The binder covers a patch of General stress protein 14, from Bacilli, made mostly of loops, with neighbouring stretches of helix and strand. The patch mixes polar and basic residues with aromatic rings and small side chains.

Target sequence: MKTLVLLFHPSIKQSRVNKAFIQKLEEQKNSDITIRDEYAIYPDGKIDVKAEQQLMEKHDKVIFQFPMYWYSSPSLLKEWEDQVLEYGWAYGSKGNALKGKQLTLAVTTGAVAENYLKTGQFGHTIDEMLSPFESTSKLIGTDYTTPFITHGVAQHLSDSELQSRSEEFVSFVNKGE

Starting minibinder, 63 residues: VPEIDYRLFPELSDIDLTPEELEEAQRIAEERGQYSPAALLRYVVAVIDANRARGRSPSSRRR

Backbone model:
Amino acid sequence: MKTLVLLFHPSIKQSRVNKAFIQKLEEQKNSDITIRDEYAIYPDGKIDVKAEQQLMEKHDKVIFQFPMYWYSSPSLLKEWEDQVLEYGWAYGSKGNALKGKQLTLAVTTGAVAENYLKTGQFGHTIDEMLSPFESTSKLIGTDYTTPFITHGVAQHLSDSELQSRSEEFVSFVNKGE
Amino acid sequence: VPEIDYRLFPELSDIDLTPEELEEAQRIAEERGQYSPAALLRYVVAVIDANRARGRSPSSRRR
Repeated sequence: MKTLVLLFHPSIKQSRVNKAFIQKLEEQKNSDITIRDEYAIYPDGKIDVKAEQQLMEKHDKVIFQFPMYWYSSPSLLKEWEDQVLEYGWAYGSKGNALKGKQLTLAVTTGAVAENYLKTGQFGHTIDEMLSPFESTSKLIGTDYTTPFITHGVAQHLSDSELQSRSEEFVSFVNKGE
Repeated sequence: VPEIDYRLFPELSDIDLTPEELEEAQRIAEERGQYSPAALLRYVVAVIDANRARGRSPSSRRR
């Protein structure tokens, strides 16, 4: 299974958790996994739509990896969706390019898991906050699978906790049957 | 790790910074009158990069 990890982190070089995840994944040397640092490729936000579409077509599974910003994604992921998911390619009567591929998310949140209970501080669950991605997946005909959520990253994880979670991230990325 | 009010600054939630680096970035933002989360992130990145150029790793400076 060919897996495309689209990383949407505005400052990955200064990241602790998302950087550790990517480094652990790169250590696997798995030629079926492609990691694409979208902020590094498009620092001005001018997306090469054809290049992104061709990468999507070559892979069976797509993972959007990002830190949660304002109960959603960083802005480039939204711009990517607006530009890359074209009518007649991703959706519409002729838009079958992504049909049957897998789509999922790998999300870090600064806040702890308890804040994302229905009764928590934010009033919504993490699944509710991420529901626009599920709706997008339904429109473009991908199979939306359970996201990988790492809560509480604003509290400093120990090095061993970070290593353990990074191993779980690698297992999650390789989960494809 | 000192409490970071991520409710105001979600952009910092996954940044490998020390309390001292955050304080310096906040001082720069105050000096320049720029308080947006995006501006603070740029100053945090600049402070971290300056420390790395002096041979200091963010992870080696944890308390």

All structures and binding outcomes here are computed predictions, not measurements. Each trial alters the working design, the best so far, and its swaps are dropped unless stated otherwise.

## Trial 1: L41F

Binder L41, in the second helix, grazes target S11 and Y69. L41F seems to diminish predicted affinity sharply. The variant cannot be placed reliably on the target, perhaps because a large, wholly nonpolar ring fits poorly beside the serine.

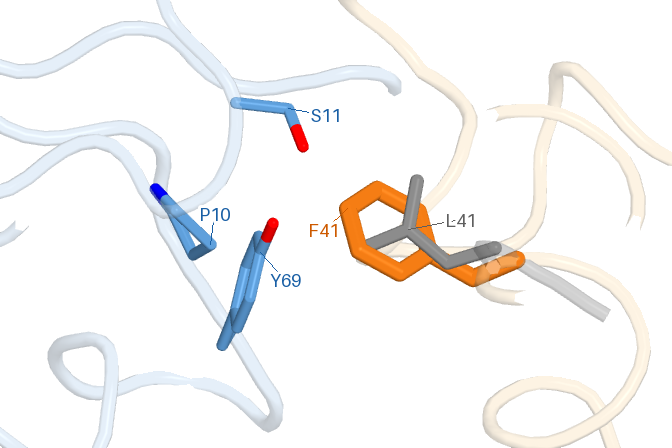
L41F beside target P10, S11 and Y69, with the old side chain gray, the new one orange and target residues blue. Only one of the repeated predictions is pictured each time, with dashes for its possible hydrogen bonds; some don't hold up in repeat predictions, and the text doesn't count them.

## Trial 2: S13D

Binder loop residue S13 lightly brushes target G110, V153 and A154. Once S13D is introduced, the binder is predicted to be neither tighter nor weaker. The aspartate rests against target G110 and A154, suggesting room for a slightly larger side chain.

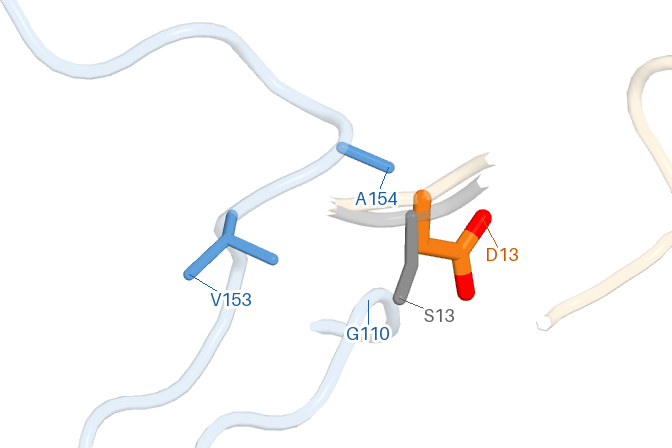
S13D beside target G110, V153 and A154.

## Trial 3: V45S and R52Q

In the binder's second helix, V45 lies against target Q14, while R52 hydrogen-bonds to the target's K13 backbone near the like-charged K19. The pair greatly weakens modelled binding. No dependable placement emerges. Losing valine's nonpolar contact may be responsible, but V45S is not tested alone.

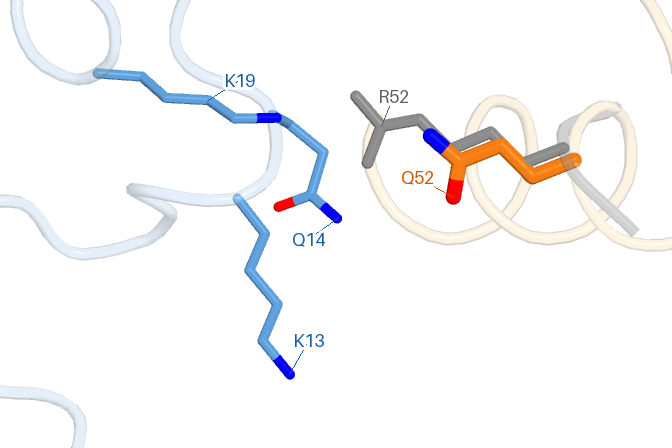
R52Q, overlaid on the earlier pose, with target K13, Q14 and K19.

## Trial 4: Y6M and R52V

Binder loop residue Y6 sits on target G110 and A111 and hydrogen-bonds to N115; binder R52 bonds to the target's K13 backbone. In a word, the prediction is neutral. Neither new residue keeps a lasting target contact, so the old contacts appear dispensable, unless relieving repulsion with target K19 offsets their loss.

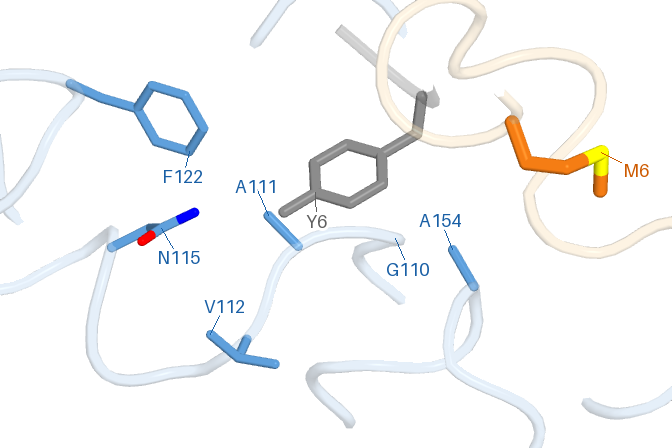
Y6M near target G110, A111 and N115.

## Trial 5: S13T

Binder S13, which skims target G110, V153 and A154, gains a methyl group. S13T seems to leave predicted affinity intact. Threonine leans on target G110. Binder E11 gains a backbone hydrogen bond to target Y69, while binder D14 loses its backbone pairing with target R16, possibly an even trade.

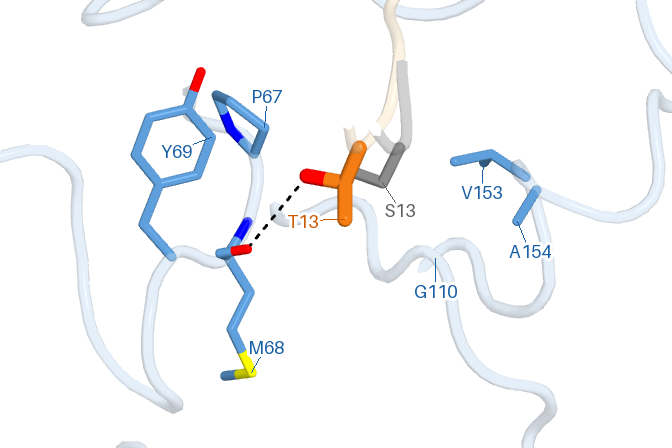
S13T near target Y69, G110, V153 and A154.

## Trial 6: Y6W and D49H

Binder Y6 contacts target G110, A111 and N115, and binder D49, in the second helix, hydrogen-bonds to target Q14. Once both swaps are introduced, the binder is predicted to become much weaker. Its position on the target is uncertain. Tryptophan's bulk, the removal of aspartate's hydrogen bond, or both could be the cause.

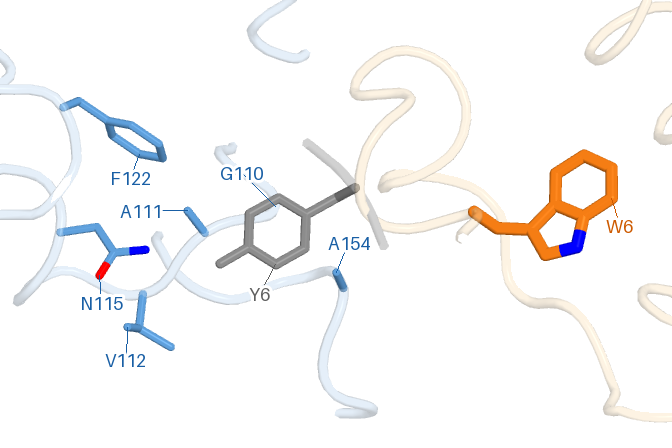
Y6W, overlaid on the earlier pose, near target G110, A111 and N115.

## Trial 7: D14H

Binder loop residue D14 hydrogen-bonds to target H9, S15 and N18 and to the backbone of R16, V17 and N18. D14H greatly weakens computed binding, leaving no trustworthy complex. Backbone NH groups at the start of a helix, as in this part of the target, suit a compact carboxylate, which histidine probably cannot mimic.

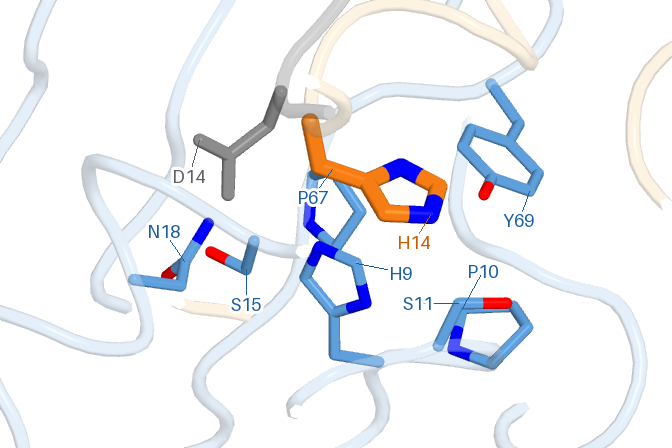
D14H, overlaid on the earlier pose, near target H9, S15 and N18.

## Trial 8: S13F

Phenylalanine replaces binder S13, at the edge of target G110, V153 and A154. Summed up, the prediction is much worse. The binder finds no convincing placement. Since aspartate and threonine are tolerated, the ring is probably too large for this space.

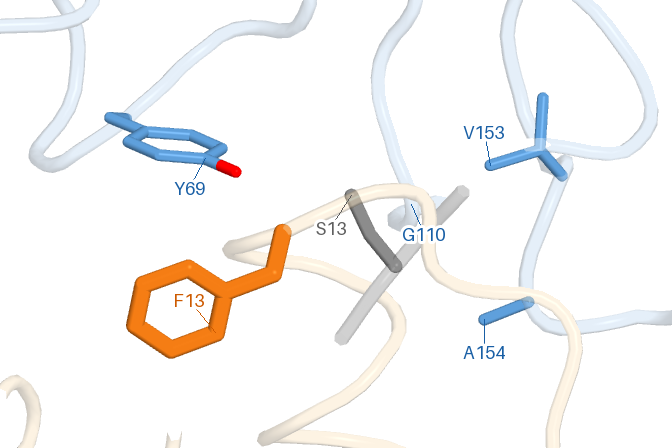
S13F beside target Y69, G110, V153 and A154.

## Trial 9: V1M and R52E

Binder V1, at the chain's tip, makes no persistent target contact; binder R52 bonds to the target's K13 backbone near K19. The swaps seem to leave predicted affinity intact. Neither new residue holds onto the target, and the glutamate forms no steady salt bridge, again suggesting that binder position 52 matters little.

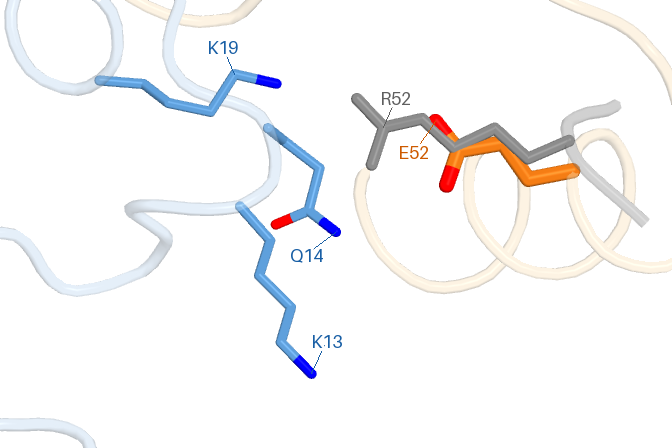
R52E beside target K13, Q14 and K19.

## Trial 10: Y6F

Binder Y6, which covers target G110 and A111 and bonds to N115, becomes phenylalanine. With Y6F in place, the binder is expected to be weaker. Its placement becomes unreliable. The missing hydroxyl is a tempting explanation, but methionine also lacks it and is tolerated alongside R52V, so the contacts do not settle this.

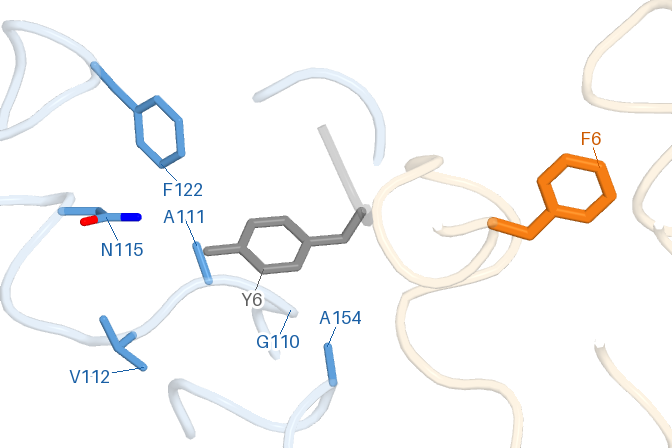
Y6F, overlaid on the earlier pose, near target G110, A111 and N115.

## Trial 11: E11N and E20A

Binder loop residue E11 rests on target Y69 and hydrogen-bonds to W70; binder E20, in the first helix, has no regular target contact. Together the swaps greatly strengthen predicted binding, and both enter the working design.

Binder N11 stays against target Y69 and adds a backbone hydrogen bond to it, while binder P10 now pairs backbones with target W70. Binder D14 gains a backbone bond to target H9 and contact with N18, but loses its backbone pairing with R16. The shorter, neutral asparagine may let the loop settle closer, though neither swap is tested separately.

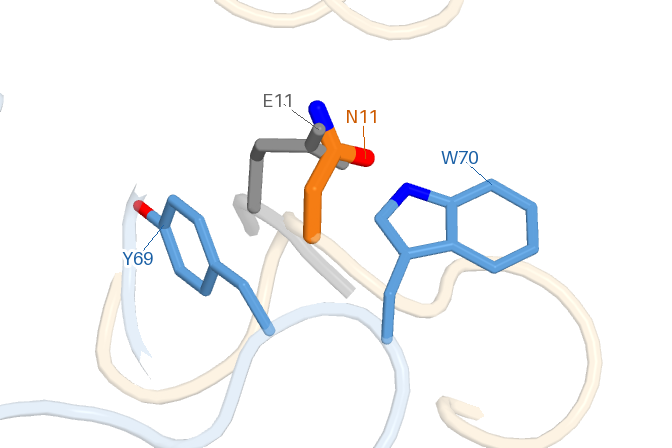
E11N beside target Y69 and W70.

## Trial 12: R7A

In the new working design, binder loop residue R7 lies against target F122. The predicted verdict on R7A is much worse. Alanine makes no stable contact, and hydrogen bonds vanish elsewhere: from the backbones of binder P10 and D14 to target W70 and H9, and from binder R62 to target H156. Arginine's long reach to the aromatic ring probably steadies the loop.

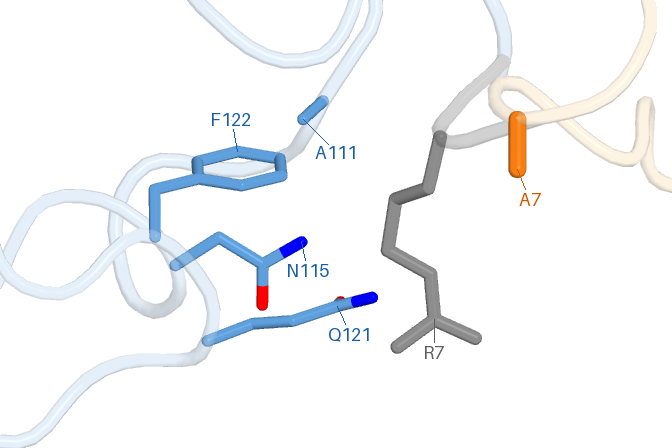
R7A beside target A111, N115, Q121 and F122.

## Trial 13: L41N

Binder L41 now grazes target P10, S11 and Y69. L41N greatly weakens modelled binding. Asparagine keeps no target contact, and the binder shifts. Its L8 meets target A154 and its S13 backbone bonds to target Y69, but its N11 and P37 leave target Y69 and W70, respectively. Asparagine may be too small to support the helix here.

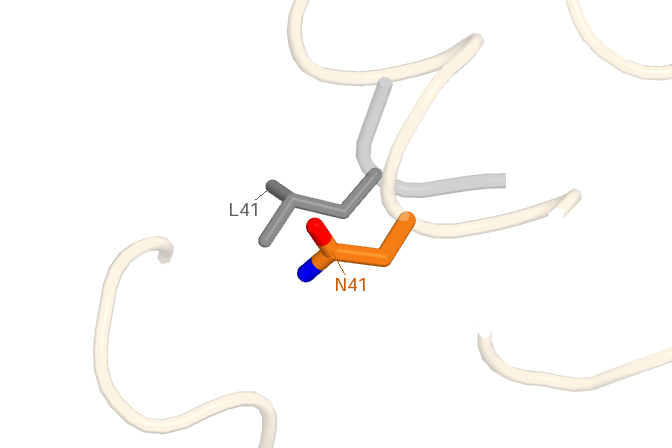
L41N, with the old binder overlaid on the new pose.

## Trial 14: L41H

Histidine replaces binder L41, in glancing contact with target P10, S11 and Y69. L41H seems to enhance predicted affinity and joins the working design. Binder H41 hydrogen-bonds to target S11 and rests on Y69, whose backbone hydrogen-bond partner switches from binder N11 to binder S13. Histidine plausibly combines a ring, which asparagine lacks, with the polarity missing from phenylalanine.

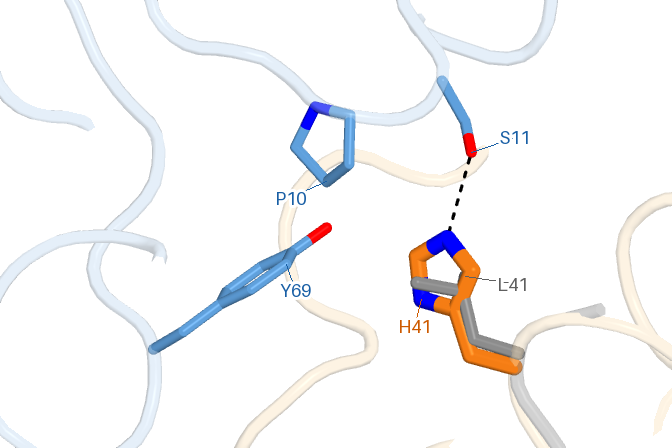
L41H beside target P10, S11 and Y69.

## Trial 15: D14L

Binder D14 hydrogen-bonds to target H9 and the stretch from S15 to N18. Once D14L is introduced, the binder is predicted to become far weaker. No credible complex forms. Leucine has a similar branched shape, but its side chain cannot accept hydrogen bonds, which again points to the carboxylate.

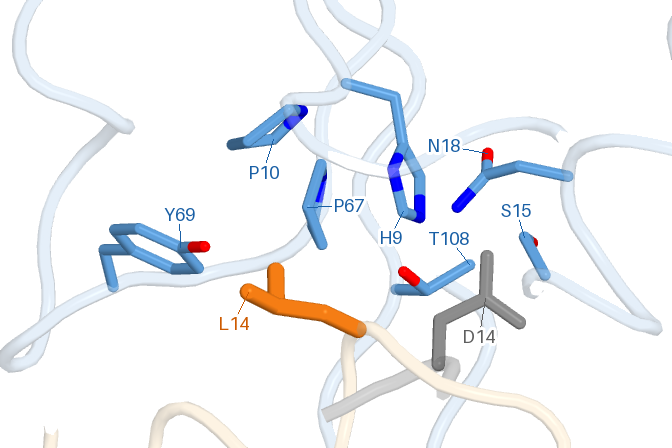
D14L near target H9, S15 and N18.

## Trial 16: I15Q

Binder loop residue I15 presses against target Q14. I15Q greatly weakens computed binding. The binder has no well-defined position afterwards. Isoleucine probably provides a nonpolar surface for target Q14 that a flexible, polar side chain cannot replace.

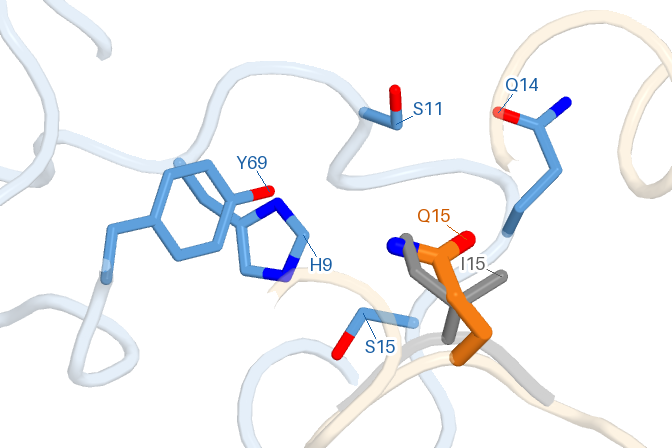
I15Q near target S11, Q14 and S15.

## What the target wants

The best design carries E11N, E20A and L41H and is predicted to bind far better than the start.

Final sequence: VPEIDYRLFPNLSDIDLTPAELEEAQRIAEERGQYSPAALHRYVVAVIDANRARGRSPSSRRR

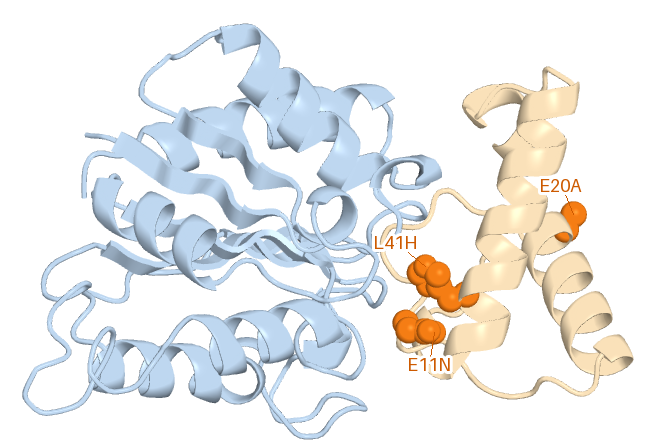
The final complex, with the target pale blue, the binder pale orange and changed side chains as orange spheres.

The predictions favor a binder loop anchored by aspartate at position 14, facing target H9 and S15 to N18. They also favor arginine at binder position 7, which ends up against target N115, Q121 and F122, and asparagine at 11, tested only with alanine at 20. In that setting, the backbones of binder P10 and S13 bond to target W70 and Y69, and histidine at binder position 41 bridges target S11 and Y69.

Around target Q14, the predictions favor keeping the binder's nonpolar I15, and probably its V45 and hydrogen-bonding D49, though those two change only in paired swaps. Binder positions 1 and 52 appear permissive, and 13 accepts small polar or acidic residues.

The binder swaps to avoid, on these predictions, are histidine or leucine at 14, alanine at 7, glutamine at 15, a bulky ring at 13, phenylalanine or asparagine at 41, and phenylalanine, or possibly tryptophan, at 6.